Nanobody recognition of a MaoC-like domain protein

The nanobody covered a surface of mixed character on a MaoC-like domain-containing protein from a Myxococcales bacterium. On one side lay a strand with exposed backbone and a cluster of basic side chains; on the other, short helices and loops formed a largely nonpolar patch. Structures and binding outcomes alike came from computation, with nothing measured.

Target sequence: MSKDEFSEEQKVDRYRAVFYAGASGDFNPIHIDPSVGEKAGFGGPILHGLCTAAWMVDAVSRHVGDPRKIKSMRTRFSAPVRLGDRLSFKGTLQQENEDGTQTYGIEAVNQDDEAVLKRSTVTVGDV

Starting nanobody sequence: DVQLVESGGGLVQPGGSLRLSCAASESISSDYAMAWYRQGPGEQRELVAVIYDGGNTQYADSVKGRFTISRDNAKNMVYLLMSNLRPEDTAVYYCNRDFSGPWGQGTQVTVSS

Folding the sequences together gives this model.
């Protein structure tokens, strides 16, 4: 079958969680306070899952060429994302649906090949 | 919205064990990271344990090796097995989905001789 695939990298810059907290209103200390993340066993702050989800959707939007084509998404978070991580997103067309939409399967791994997203999906269709 | 109801707390001697349960009102399938938090007297709520899709777990340093988080997605349940309990584990324990609110009433754990 056709090889409808893409990959993108995203660096989790050290200020991303602060910027995302400001934009989203989610100031949970687990994302912001290094001591909270350290005590929780993460070794530092972890990124908001919805920020990772936004990057997943952005990657698909770039691949299909129009963010208005995004119809739905589903995330499955398999590990924390830490500030300073480098994420590699891989998308593959998994299904052409009967309603004319298409579903991409998305996985993301960090610099240590640990999966942070598994079996996640984005469904796209005509505007 | 999901409703999360904690249970299984109680009074226990130091060194004892308890198993906390969290019942969810709707499917908590592998889509969500599930967590336990606790809040001791006069303290802020702190993350204790989390379980991710595929069973990957993380524990606060203060409980590592003593507590085990688990989930039964078929029953919409999350558990916290607490072993070798210490007085400093005394707190109200809350379960949580994706590190976000809302919070339930929690279940009280008291470790006292």
């Amino acid at each position: 079958m056709s090889k409808d695939e893409f990959s993108e990298e995203q660096k989790v810059d050290r200020y991303r969680a602060v910027f995302y907290a400001g934009a989203s209103g989610d100031f949970n200390p687990i994302h912001i306070d290094p001591s909270v993340g350290e005590k929780a066993g993460f070794g530092g702050p972890i990124l908001h899952g919805l920020c990772t989800a936004a990057w997943m959707v952005d990657a698909v939007s770039r691949h299909v060429g129009d963010p208005r084509k995004i119809k739905s998404m589903r995330t499955r978070f398999s590990a924390p994302v830490r500030l300073g991580d480098r994420l590699s997103f891989k998308g593959t067309l998994q299904q052409e649906n009967e309603d004319g939409t298409q579903t991409y399967g998305i996985e993301a791994v960090n610099q240590d090949d640990e999966a942070v997203l598994k079996r996640s999906t984005v469904t796209v269709g005509d505007v | 919205d999901v409703q999360l109801v904690e249970s299984g707390g109680g009074l226990v001697q130091p060194g004892g064990s308890l198993r906390l349960s969290c019942a969810a009102s709707e499917s908590i399938s592998s889509d969500y990271a599930m967590a336990w938090y606790r809040q001791g007297p006069g303290e802020q709520r702190e993350l204790v344990a989390v379980i991710y899709d595929g069973g990957n777990t993380q524990y606060a340093d203060s409980v590592k090796g003593r507590f085990t988080i688990s989930r039964d997605n078929a029953k919409n349940m999350v558990y916290l097995l607490m072993s070798n309990l210490r007085p400093e584990d005394t707190a109200v324990y809350y379960c949580n989905r994706d590190f976000s609110g809302p919070w339930g009433q929690g279940t009280q754990v008291t470790v006292s001789s």

Residues are numbered sequentially along each chain, not by an antibody scheme. In the starting model, the binder's CDR1 met target Arg74 and Arg76, while CDR2 ran along Phe77 to Pro80 and reached Gly41 and Phe42. Framework residues lay against target Ile30, Lys39, Ala40 and Phe42, and CDR3 touched Asn28 and Ile46. Each variant was made from, and compared with, the best design so far, called the working design. All mutations are in the binder.

1. D53K/Q58Y/Y59W was predicted to impair binding severely and gave no reliable pose, so the starting sequence remained the working design. In CDR2, Asp53 had formed a salt bridge with target Arg119, and Gln58 had hydrogen-bonded to the backbone of target Gly41. Lysine probably brought like charges together, although the bulkier side chains at 58 and 59 could also have contributed.

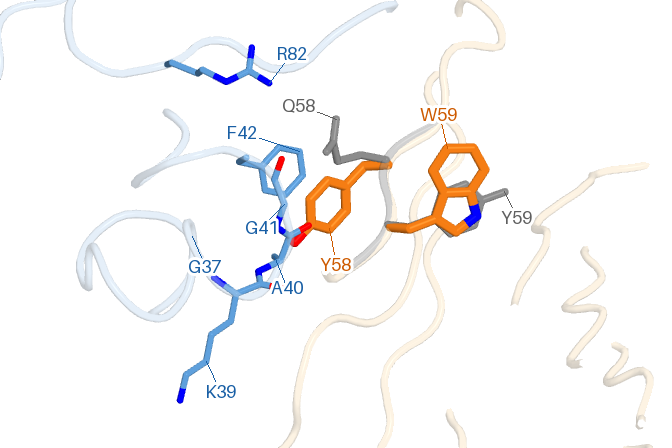
Q58Y/Y59W overlaid on the earlier pose near target Ala40, Gly41 and Phe42, with old side chains gray, new ones orange and target residues blue. These views use one predicted model apiece and draw its polar contacts as dashes; the text follows the consensus of the predictions, so the two can differ.

2. With D31E/G54E/Q58T, computed binding went up, and this variant became the working design. Gly54 had made no lasting contact, whereas Glu54 formed salt bridges with target Lys118 and Arg119. Glu31 kept the bridge to target Arg74 and touched Thr75, but lost the bridge to Arg76. Thr58 still lay against target Gly41 and Phe42, without the former hydrogen bond. The added charge pairing at 54 plausibly outweighed these losses, though it was not tested alone.

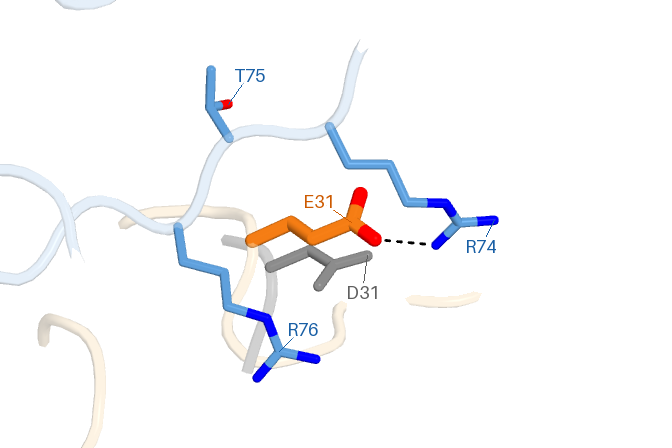
D31E beside target Arg74, Thr75 and Arg76.

3. S30D/A33K/D53A was predicted to improve binding and was carried forward. In CDR1, Ser30 had only grazed the target, but Asp30 paired with its Arg76 and Arg119. Lys33 reached target Phe77, which Ala33 had not, although binder Val50 slipped from target Phe42. Ala53 retained the backbone hydrogen bond to target Phe77 and fitted against Arg76 and Ser78. Asp53 had by then lost its salt bridge, so its charge may have been better placed at 30.

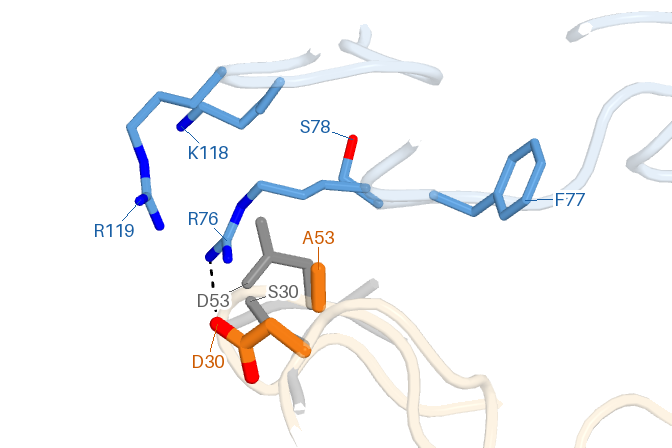
D53A and S30D near target Arg76, Phe77, Ser78 and Arg119.

4. A53P/E54D/Y59F sharply diminished predicted binding, left the pose uncertain and was not kept. Proline lacks an amide hydrogen and constrains the main chain, so it may have disrupted the backbone pairing between binder residue 53 and target Phe77. Aspartate at 54 preserved the charge but offered less reach toward target Arg76 and Arg119, the salt-bridge partners of Glu54 in the working design.

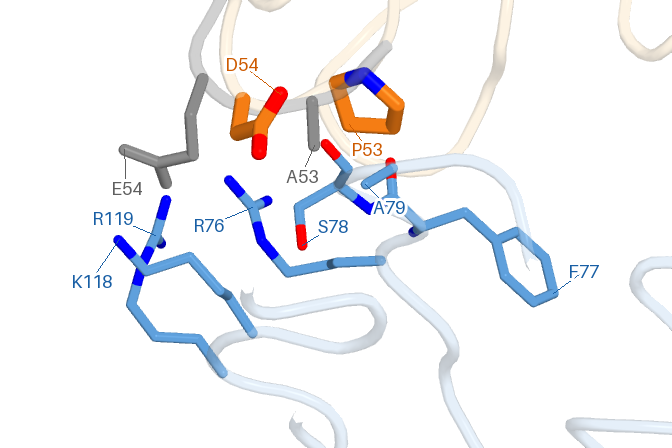
E54D and A53P overlaid on the earlier pose near target Phe77, Lys118 and Arg119.

5. Computed binding went down steeply for Y52G/N56L/Y59R, which was set aside with no dependable pose. The ring of binder Tyr52 had rested along target Phe77, Ser78, Ala79 and Pro80, a surface that glycine could not cover. Leucine also lacked the side-chain amide with which Asn56 had hydrogen-bonded to the backbone of target Ser78. Either loss could have loosened CDR2.

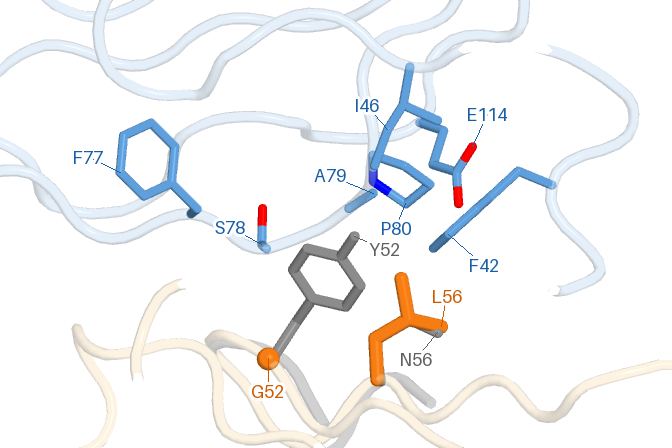
Y52G and N56L overlaid on the earlier pose along target Phe77 to Pro80.

6. Y52W/E54R/Y59I was predicted to be highly damaging, and the working design stood. No trustworthy complex emerged, but the charge reversal offered a likely explanation: Arg54 would have faced target Arg76, Lys118 and Arg119 where an acid had been. Tryptophan kept position 52 aromatic, though its larger ring may have fitted poorly.

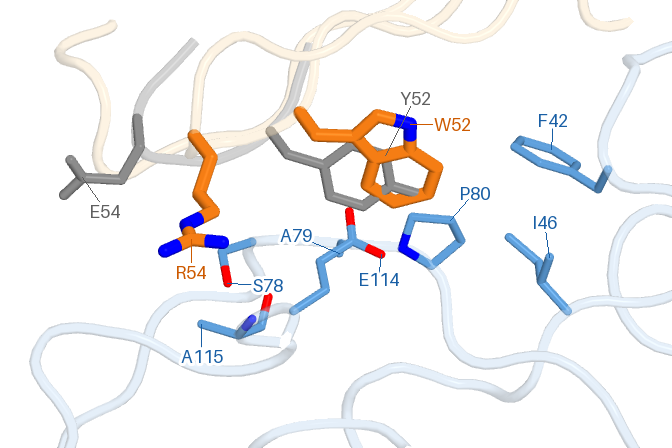
Y52W and E54R with target Ser78, Ala79, Pro80 and Glu114.

7. Y52F/N56Q/F99I was predicted to impair binding greatly and was dropped, its placement unresolved. The CDR2 mutations were modest, removing a hydroxyl at 52 and lengthening the amide that had bonded to target Ser78. In CDR3, isoleucine replaced a ring that had rested on target Ile46. Shape may have mattered more than chemical class, but the individual effects could not be separated.

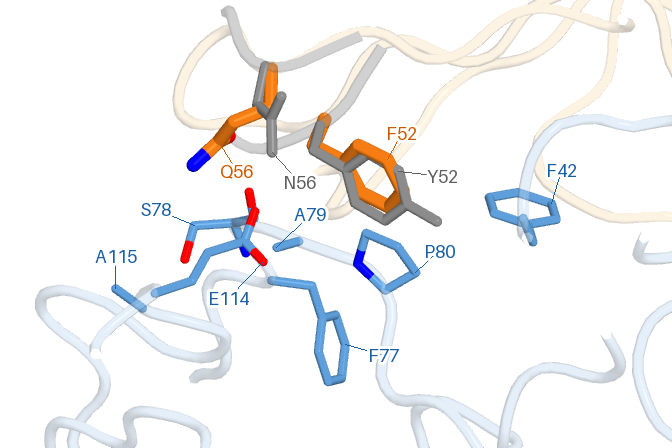
Y52F and N56Q overlaid on the earlier pose near target Ser78, Ala79 and Pro80.

8. For D30F/V50A/N56L, computed binding fell far below that of the working design, and no credible pose was found. Phenylalanine could not replace the salt bridges from binder Asp30 to target Arg76 and Arg119, and leucine again removed the side-chain hydrogen bond at 56. These seemed likelier causes than trimming Val50, which had only brushed target Phe42.

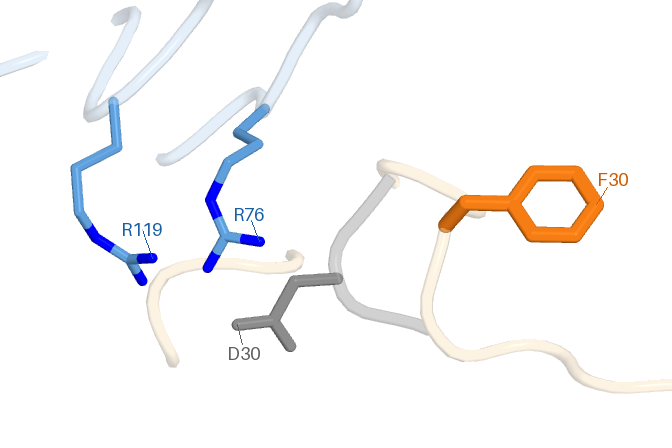
D30F overlaid on the earlier pose beside target Arg76 and Arg119.

9. E54G/N56R/T58N was predicted to diminish binding drastically and was discarded without a settled pose. Returning to glycine removed the salt bridges at 54, but the starting design had docked with glycine there, so that was probably not the whole explanation. Arginine put a long cation in place of compact Asn56, and Asn58 presented a more polar group to target Phe42.

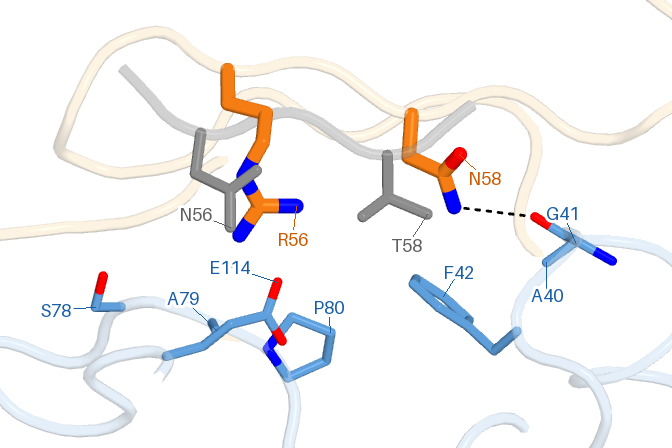
T58N and N56R with target Gly41, Phe42, Ser78 and Pro80.

10. E31D/T58I/Y59T was predicted to boost binding and became the working design. Restored Asp31 bridged to target Arg76 as well as Arg74. Ile58 kept threonine's contacts with target Gly41 and Phe42 and extended to Pro80, as suited a larger hydrophobic side chain on a nonpolar patch. Binder Val50 also regained Phe42. Thr59, like the tyrosine before it, scarcely met the target, so the gain more likely arose at 31 and 58.

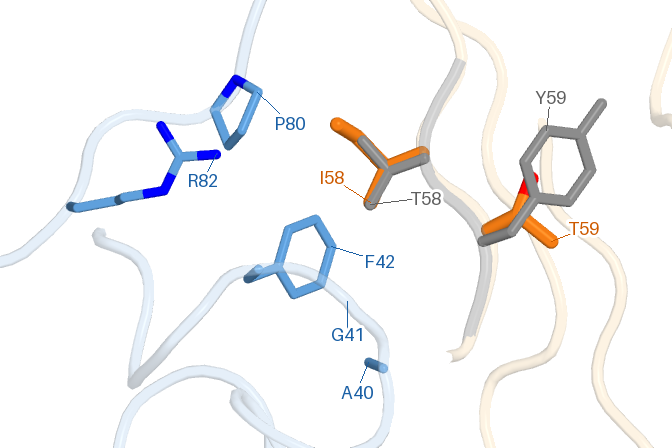
T58I and Y59T near target Ala40, Gly41, Phe42 and Pro80.

11. D31H/Y52H/N56D was predicted to be very damaging; it yielded no convincing complex and was not adopted. Histidine at 31 withdrew the negative charge paired with target Arg74 and Arg76, and at 52 it supplied a smaller, more polar ring. Asp56 resembled asparagine in shape but could not donate a side-chain hydrogen bond, which the backbone of target Ser78 may have required.

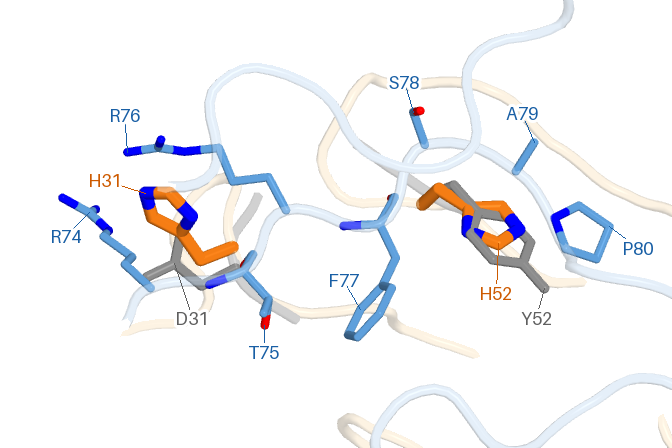
Y52H and D31H overlaid on the earlier pose along target Arg74 to Pro80.

12. Y52F/T59I/F99Y lowered computed binding greatly and was not retained. The nanobody adopted a different pose, in which Phe52 had left the target's Phe77 to Pro80 segment for Ile30, Ala40 and Phe42. Tyr99 lay on target Gly25 and Asp26, having lost the backbone hydrogen bond to Asn28 and the contact with Ile30, and Ile59 made no steady contact. The contacts did not reveal which mutation prompted the move.

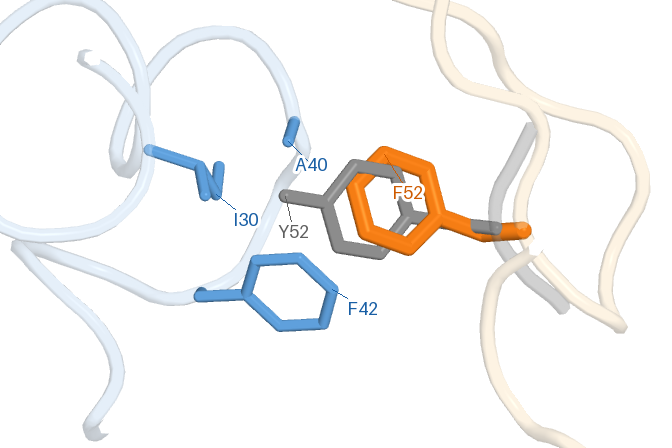
Y52F near target Ile30, Ala40 and Phe42, with the earlier binder laid onto the variant's pose.

13. Computed binding dropped heavily with D31Y/V50I/I58L, which had no reliable pose and left the working design unchanged. Tyr31 gave up the salt bridges to target Arg74 and Arg76. The other mutations preserved hydrophobicity but altered size or branching where Val50 and Ile58 both met target Phe42, possibly disturbing a close fit.

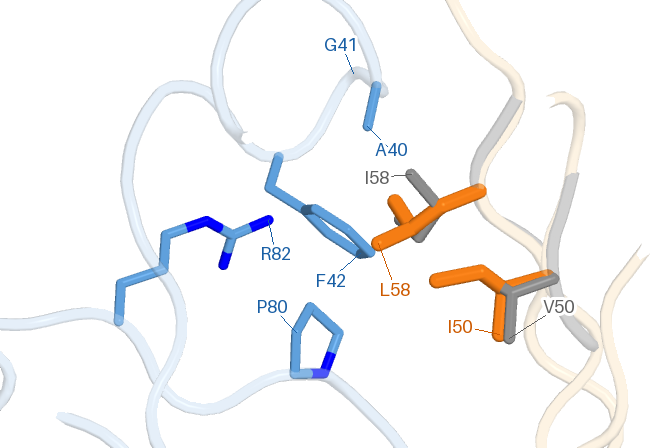
I58L and V50I overlaid on the earlier pose around target Gly41, Phe42 and Pro80.

14. Y52K/N56D/I58L was predicted to impair binding profoundly and was set aside, its docking uncertain. Lysine replaced the broad ring lying along target Phe77 to Pro80 with a flexible, charged chain. Asp56 and Leu58 had each appeared in a poorly performing variant before, but never alone, so neither could be blamed individually.

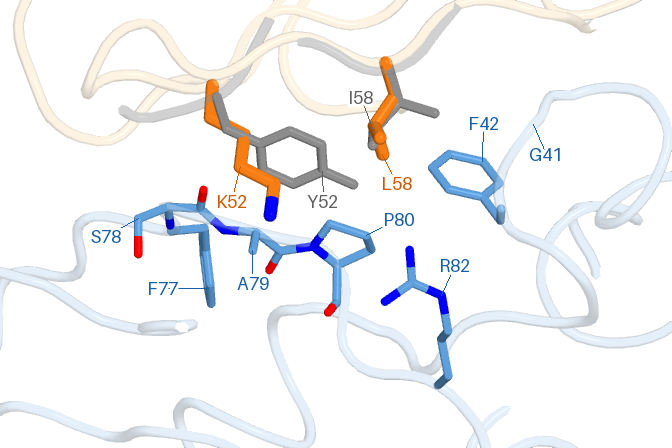
I58L and Y52K overlaid on the earlier pose near target Phe42, Phe77 and Pro80.

15. D31N/Y52R/N56A greatly diminished predicted binding and was not carried forward. With no firm pose to inspect, the likely causes had to be inferred: Asn31 lacked the charge that complemented target Arg74 and Arg76, Arg52 added a cation near an already basic strand, and Ala56 had no side-chain group to bond to target Ser78.

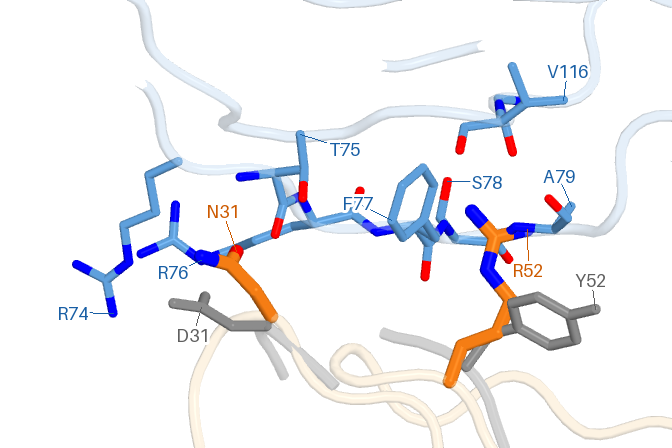
Y52R and D31N overlaid on the earlier pose along target Arg74 to Ala79.

16. With A53M/T59N/F99M, computed binding went far down, and the working design was kept. Met53 only skimmed target Ser78 and lost the backbone hydrogen bond to Phe77, suggesting too little room for a long side chain. Met99 touched target Asp26 instead of Asn28 and Ile30, while Asn59 had no lasting contact. Binder Lys33 and Val50 also parted from target Phe77 and Phe42, respectively.

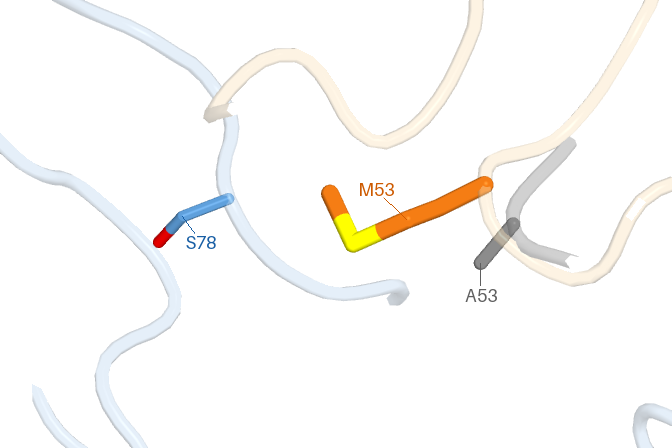
A53M beside target Ser78, with the earlier binder laid onto the variant's pose.

17. D31P/E54Q/I58V was predicted to be severely damaging and produced no dependable pose, so it was not kept. The mutations removed the acids facing target Arg74 and Arg76 on one side and Lys118 and Arg119 on the other, probably weakening attraction across the basic cluster. Valine also shortened the side chain that had reached target Pro80.

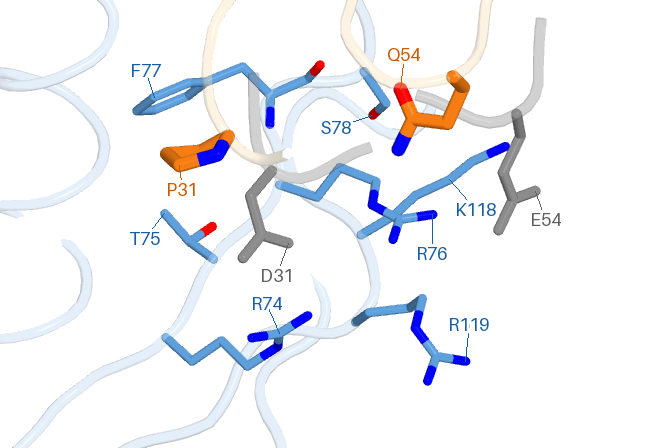
E54Q and D31P overlaid on the earlier pose near target Arg74, Arg76, Lys118 and Arg119.

The best design overall was variant 10, which differed from the start by S30D/A33K/D53A/G54E/Q58I/Y59T. It had a confidently modelled interface and was predicted to bind far better than the starting nanobody.

Final nanobody sequence: DVQLVESGGGLVQPGGSLRLSCAASESISDDYKMAWYRQGPGEQRELVAVIYAEGNTITADSVKGRFTISRDNAKNMVYLLMSNLRPEDTAVYYCNRDFSGPWGQGTQVTVSS

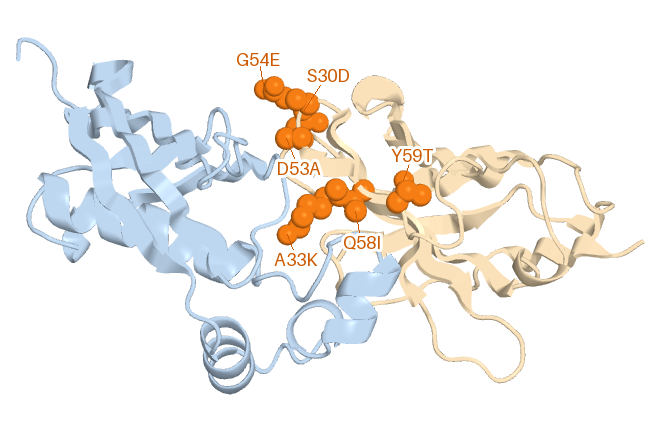
The final complex, with the target pale blue, the binder pale orange and side chains that differ from the start as orange spheres.

The predictions favored acidic binder residues facing the target's basic cluster: Asp31 for Arg74 and Arg76, Glu54 for Lys118 and Arg119, and Asp30, which paired with Arg76 and Arg119 when introduced but was not a steady contact in the final model. Along target Phe77 to Pro80, they favored tyrosine at 52, a small residue at 53 that preserved backbone pairing, asparagine at 56 and Lys33 against Phe77. The patch around target Phe42 suited hydrophobic Leu47, Val50 and Ile58. Backbone hydrogen bonds from binder Ala60, Asp61 and Phe99 to target Ala40, Lys39 and Asn28, respectively, completed the interface, while position 59 appeared peripheral.

The predictions disfavored variants that removed the acids at 30, 31 or 54, put a cation at 53 or 54, placed proline or methionine at 53, or replaced Tyr52, Asn56 or Phe99, even conservatively. Because every mutation was tested alongside others, these preferences are inferences from combinations.